Designing a minibinder against a Xenorhabdus PA-IL-like protein

The target is a PA-IL-like protein from Xenorhabdus, or possibly one domain of it.

Target sequence: MYDWSGTVPGKLAQGQPTGIVLQKGDVISIIATGWVKFVNDNRPNPWSAPQGVPPNPPSGGLVAKIGDKTYEIGNGVLHKTVPTDGELTLLFLDSNYKDNSGDFYVNVKIESRYSPLQEIK

The starting binder has 82 residues: EPLYSNSTTTNGIKIEYLDYGDNRKEIKIGDETIELKDPKEIKKVNIKYGEVTIIVYDGLVYILIQDPDEPPISVKLPATDQ

The target's site includes strand residues Ser29, Ile31, Thr33, Asn75, Leu78, His79 and Glu111, and loop residues such as Tyr2, Gly34, Trp35, Asn45, Trp47 and the stretch from Ala49 to Pro54. All structures and binding effects here are predicted by computation, not measured. Each mutant is made from, and compared with, the best design so far, called the working design. Mutations always refer to the binder.

1. After the Glu51Tyr/Tyr57Arg mutations, does binding to the target go down? Prediction: yes, it goes far down. Both positions lie on the binder's strand 6. Glu51 starts out hydrogen-bonded to target Gln51, while Tyr57 rests against target Tyr2, Ser29, Ile31 and Leu78 and hydrogen-bonds to Glu111. The mutant cannot be placed reliably on the target, so its contacts are unknown.

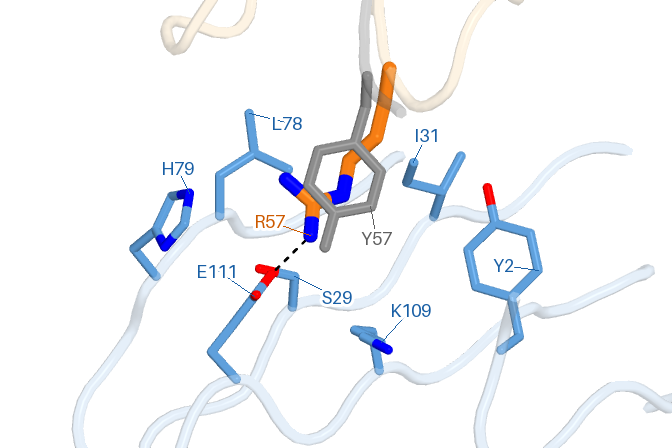
Tyr57Arg near target Tyr2, Ile31, Leu78 and Glu111, with the old side chain gray, the new one orange and target residues blue. Here and below, any dashes link polar atoms that lie close in one sampled model; a bond that most other predictions lack is treated as absent in the text.

2. Does Tyr57Ile/Pro71Leu give better affinity than the working design has? Prediction: no, much poorer affinity. Loop residue Pro71 originally lies against target Trp47, but no dependable binding mode emerges for the mutant. Isoleucine at 57 is hydrophobic yet lacks tyrosine's ring and hydroxyl, so nonpolar character alone may not suffice.

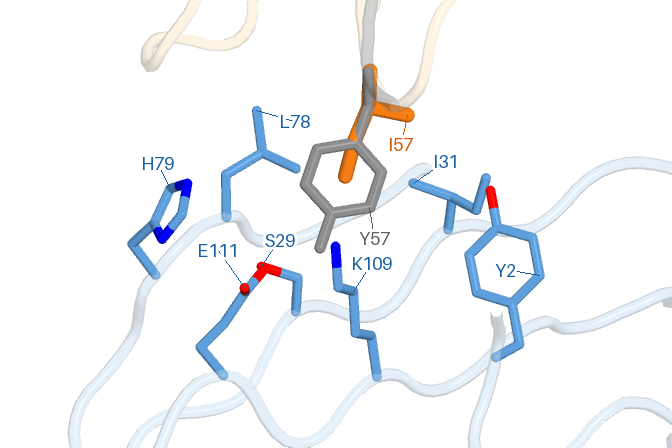
Tyr57Ile beside target Tyr2, Ser29, Ile31, Leu78 and Glu111.

3. Any binding penalty from Ile55Arg/Tyr57Glu/Tyr62His? Prediction: yes, a large penalty. In the working design, Ile55 on strand 6 covers target Ile31 and Leu78, and Tyr62 on strand 7 touches Ile31 and hydrogen-bonds to Tyr2. The mutant's placement is uncertain. Putting charges at 55 and 57 against this nonpolar patch is plausibly costly.

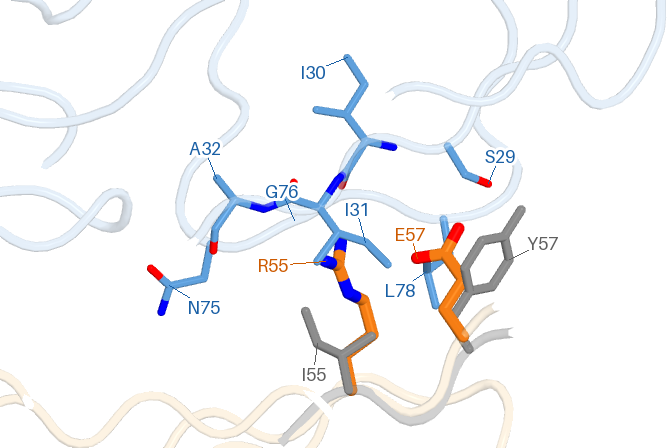
Tyr57Glu and Ile55Arg, overlaid on the earlier design's pose, with target Ile31, Asn75 and Leu78.

4. Does Tyr57Gln/Asp58Tyr reduce binding to the target? Prediction: yes, it reduces it sharply. Loop residue Asp58 only grazes target Met1, so Tyr57 has more to lose. The mutant has no trustworthy bound structure, suggesting that a tyrosine next door cannot stand in for the one removed.

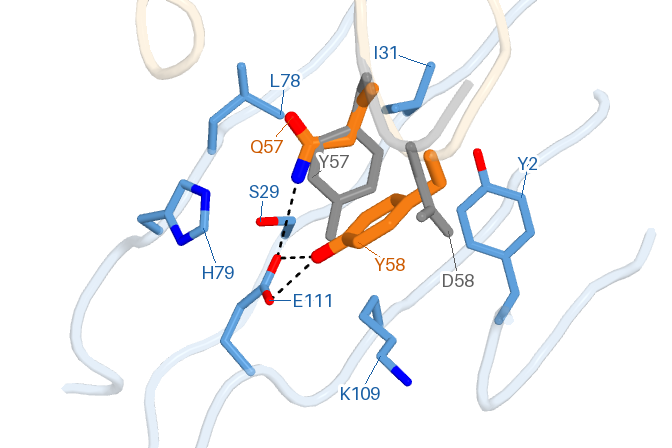
Tyr57Gln and Asp58Tyr with target Tyr2, Ile31, Leu78 and Glu111.

5. Would Tyr57Thr/Pro68Ser make the binder better? Prediction: probably not; it looks far worse. Loop residue Pro68 hydrogen-bonds to target Asn45 through its backbone, which serine could also do, though the mutant's contacts cannot be resolved. Threonine has a hydroxyl but is probably too short to span the surface Tyr57 covers.

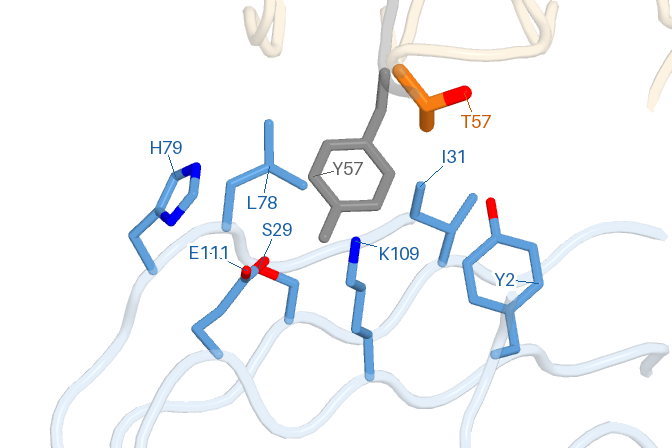
Tyr57Thr, superimposed on the earlier design's pose, among target Tyr2, Ile31, Leu78 and Glu111.

6. Judge the Tyr57Arg/Ser74Thr mutant: does binding drop? Prediction: yes, it drops steeply. Ser74 on strand 8 hydrogen-bonds to the backbone of target Gly34, and threonine retains a hydroxyl. Again no convincing complex emerges. Every mutant so far loses Tyr57, making that the likely common cause, although none changes it alone. The starting binder remains the working design.

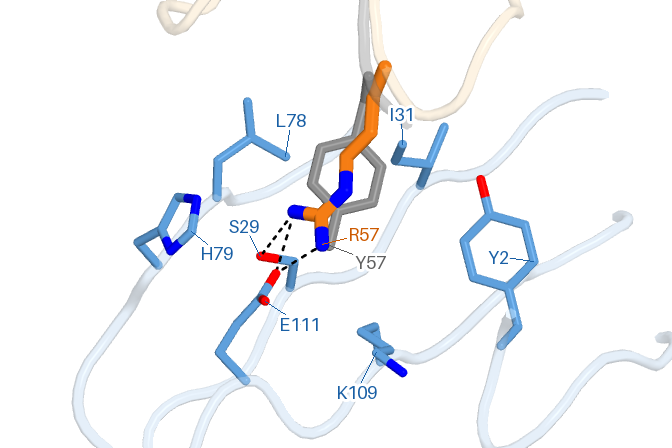
Tyr57Arg facing target Tyr2, Ser29, Ile31, Leu78 and Glu111.

7. After Ile55Val/Asp69Lys, does binding go down? Prediction: yes, it goes down. Val55 still meets target Ile31 and Leu78, and loop position 69 only brushes Asn45 with either charge. Elsewhere, binder Pro72 loses target Ala49. The smaller valine may fit less snugly, but the contacts do not settle the cause.

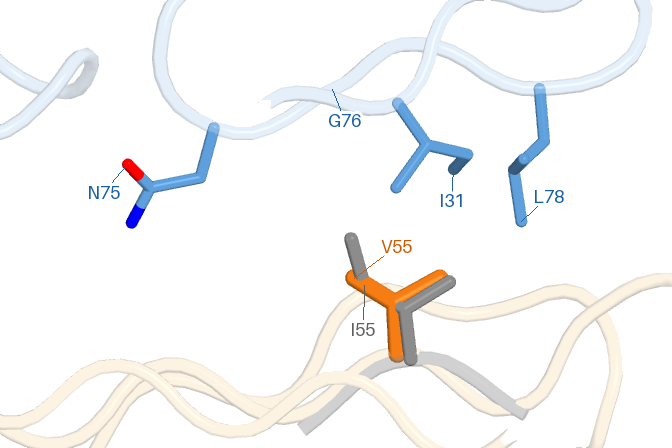
Ile55Val next to target Ile31, Asn75, Gly76 and Leu78.

8. Does Pro39Asp/Leu64Thr/Ser74Gln improve on the working design's affinity? Prediction: yes, much better affinity. Gln74 keeps the hydrogen bond to the target's Gly34 backbone and now also lies along Thr33, Gly34 and Trp35. On strand 7, Thr64 retains target Asn75 but gives up Pro50. Loop position 39 makes no lasting contact either way, while binder Glu41 gains a hydrogen bond to target His79. Glutamine's longer reach may help, but its share is not isolated. This mutant becomes the working design.

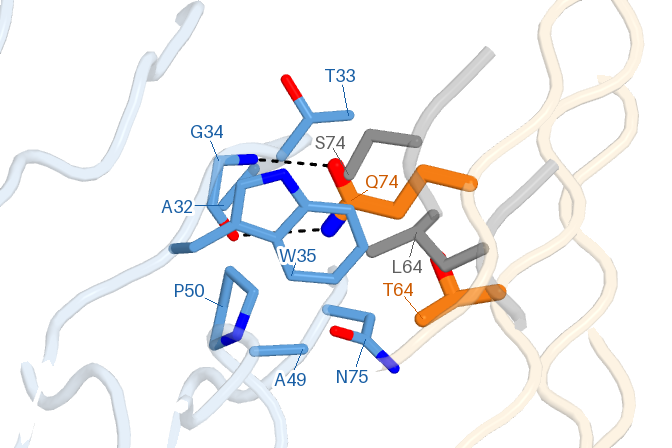
Ser74Gln and Leu64Thr with target Thr33, Gly34, Trp35, Pro50 and Asn75.

9. Any binding penalty from Gln66Asn/Pro71Lys? Prediction: none; it is a bonus. On strand 7, Asn66 keeps the hydrogen bond to the target's Gly52 backbone, trading Gln66's contact with Ala49 and bond to Asn75 for packing against Pro54. Pro71 by now only skims target Asn45, whereas Lys71 lies against Trp35 and Trp47. Binder Pro72 adds a backbone hydrogen bond to Trp35. Lysine's long hydrocarbon stem and positive tip both suit aromatic rings, which may contribute. Both mutations join the working design.

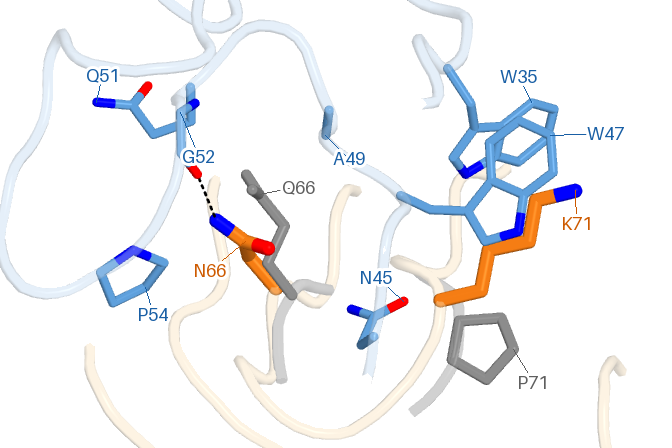
Gln66Asn and Pro71Lys near target Trp35, Trp47, Gly52 and Pro54.

10. Does Lys44Tyr/Lys71Ala reduce binding? Prediction: yes, it reduces it. On strand 5, Lys44 hardly reaches target Gln51, whereas Tyr44 hydrogen-bonds to the Gly76 backbone. Ala71, however, leaves both target tryptophans and merely grazes Asn45. The lost packing apparently outweighs the new bond.

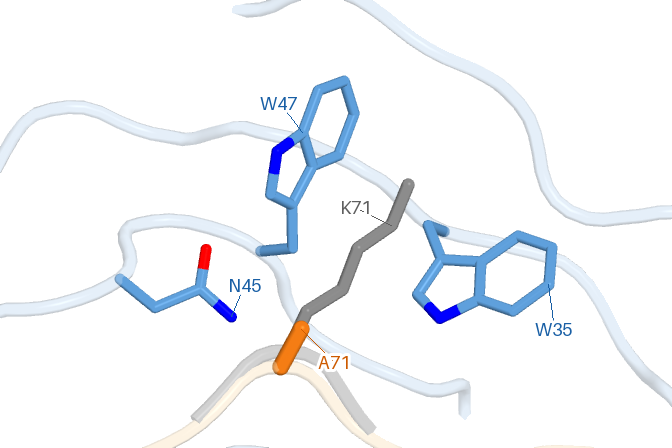
Lys71Ala with target Trp35, Asn45 and Trp47.

11. Would Lys44Ala/Pro72Gly make the binder better? Prediction: probably not; it looks about unchanged. Ala44 has no steady partner. In the loop, Gly72 gives up proline's backbone bond to target Trp35 and its packing on Trp35, Trp47 and Ala49, leaving just a faint touch on Trp35. New hydrogen bonds, from the binder's Asp67 backbone to target Asn45 and from binder Gln74 to Trp35, may compensate. The working design stays as it is.

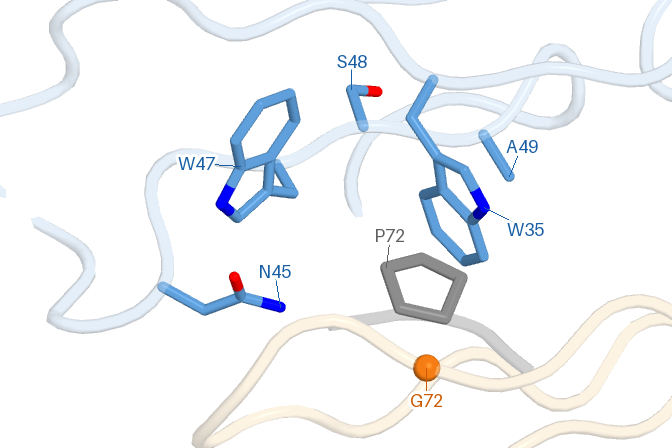
Pro72Gly beside target Trp35, Trp47 and Ala49.

12. Judge the Tyr62Ser/Lys71Met mutant: does binding drop? Prediction: yes, it drops a long way. Ser62 loses tyrosine's contact with target Ile31 and scarcely reaches Thr33, while Met71 still lies against both tryptophans. Binder Lys76 picks up target Thr33, and binder Asn66 loses Pro54. Uncovering Ile31 is a likely cause, though losing the charge at 71 could also matter.

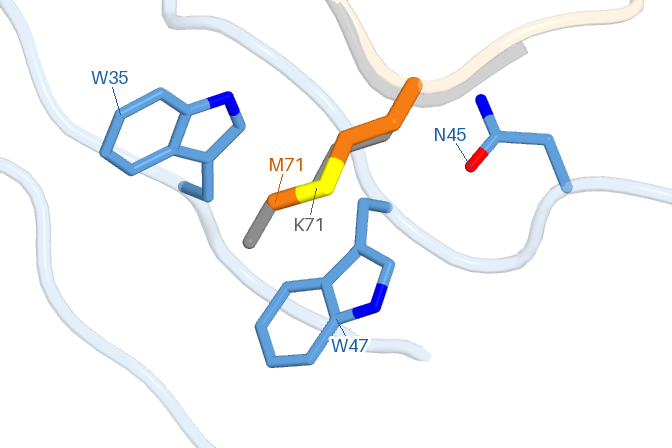
Lys71Met near target Trp35, Asn45 and Trp47.

13. After Lys44Ile/Lys71Asn, does binding go down? Prediction: yes, it falls greatly. Ile44, like lysine, only brushes target Gln51. The short, polar Asn71 trades tryptophan packing for glancing contact with Asn45 and Trp47, and binder Pro72 loses its Trp35 bond and Ala49 contact. Despite a new backbone bond from binder Asp67 to target Asn45, this loop seems less well seated.

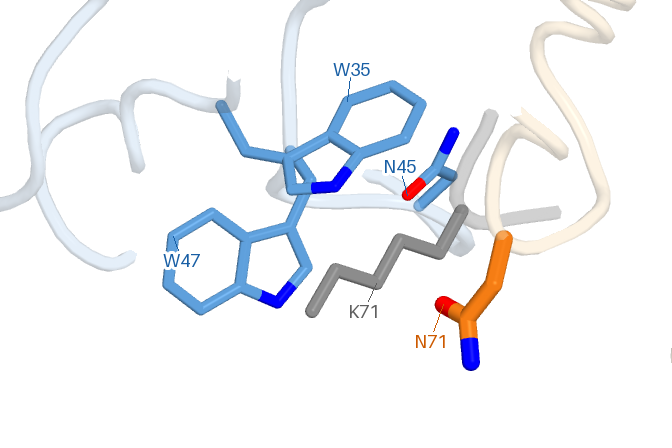
Lys71Asn alongside target Trp35, Asn45 and Trp47.

14. Does Asn66Pro/Glu70Ile/Lys71Pro give better affinity than the working design has? Prediction: no, poorer affinity. Pro66 cannot donate a hydrogen bond; it loses target Gly52 and Pro54 and only skims Gln51. Loop residue Ile70 preserves the backbone bond to Asn45, and Pro71 still meets both tryptophans. Binder Lys40 gains target His79, and binder Asp67 bonds to Asn45. The lost contacts point toward position 66, without isolating it.

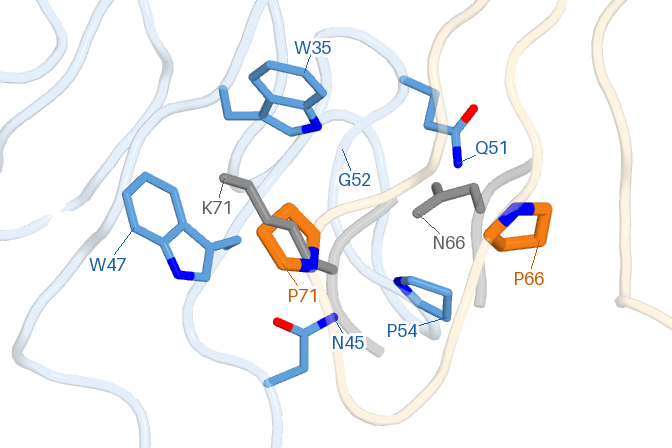
Lys71Pro and Asn66Pro with target Trp35, Trp47, Gly52 and Pro54.

15. Any binding penalty from Ile55Val/Asn66Met/Lys71Pro? Prediction: yes, a heavy one. Val55 keeps target Asn75 and Leu78 but loses Ile31. Met66 spreads over Ser48, Ala49, Gln51 and Pro54 without the Gly52 bond, and this time Pro71 leaves the tryptophans. Binder Thr64 loses target Asn75, and binder Pro72 loses its Trp35 bond. New contacts from binder Ile42, Thr53 and Asp67 appear not to cover these losses.

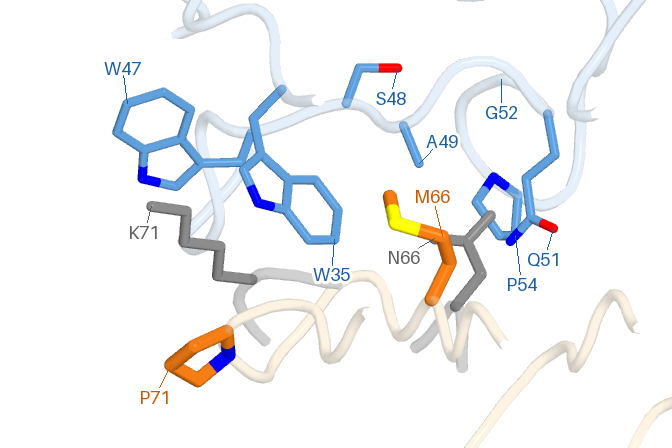
Asn66Met and Lys71Pro among target Trp35, Trp47, Ala49, Gly52 and Pro54.

16. Does Tyr57Asn/Pro68Leu/Pro72Gln reduce binding? Prediction: yes, it reduces it severely. Asn57 retains target Ile31 and Leu78 but loses Tyr2, Ser29 and the Glu111 bond. Leu68 turns a light touch on Asn45 into a backbone-to-backbone hydrogen bond. Gln72 stays against Trp35 and bonds to Asn45 and the Trp47 backbone, giving up proline's other contacts. Binder Lys40 gains target His79, but binder Ile55 loses Leu78 and Lys71 loses Trp35. Added hydrogen bonds seemingly cannot replace the lost packing.

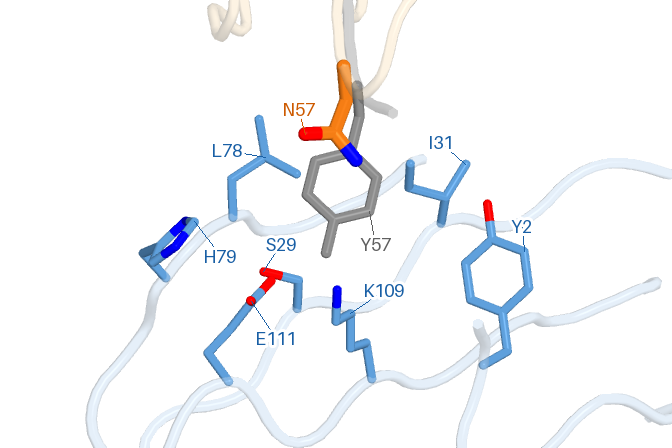
Tyr57Asn with target Tyr2, Ser29, Ile31, Leu78 and Glu111.

The best design overall is mutant 9, carrying Pro39Asp/Leu64Thr/Gln66Asn/Pro71Lys/Ser74Gln. It is predicted to bind far better than the start, with a confidently modelled interface.

Final sequence: EPLYSNSTTTNGIKIEYLDYGDNRKEIKIGDETIELKDDKEIKKVNIKYGEVTIIVYDGLVYITINDPDEKPIQVKLPATDQ

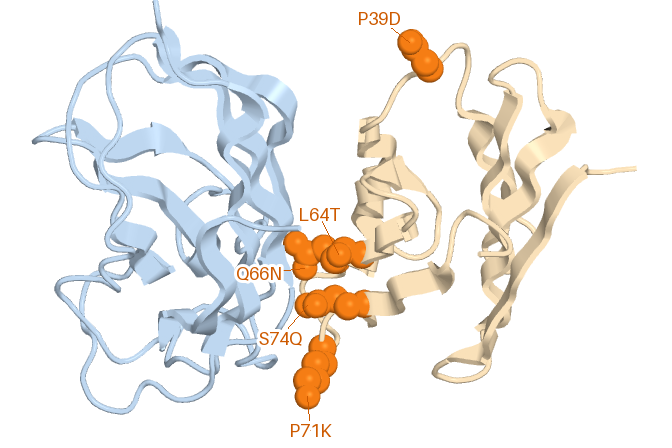
The whole final complex, with the target pale blue, the binder pale orange and side chains that differ from the start as orange spheres.

The predictions favor covering the target's Ile31 and Leu78 patch with large hydrophobic side chains: binder Ile42, Ile55, Tyr62 and especially Tyr57, whose ring and hydroxyl also reach target Tyr2 and Glu111. At the target's Trp35 and Trp47, they favor a long side chain such as binder Lys71; Pro72 packs there too but seems more replaceable. Polar residues complete the favored interface: binder Gln74 and Asn66 bond to the target backbone at Gly34 and Gly52, Thr53 and Thr64 meet Asn75, and Glu41 bonds to His79.

Because every mutant combines changes, single-position preferences remain inferences. The predictions argue against replacing Tyr57, shrinking Ile55 or Tyr62, placing alanine or asparagine at 71, removing the hydrogen-bond donor at 66, and trading established packing for extra hydrogen bonds.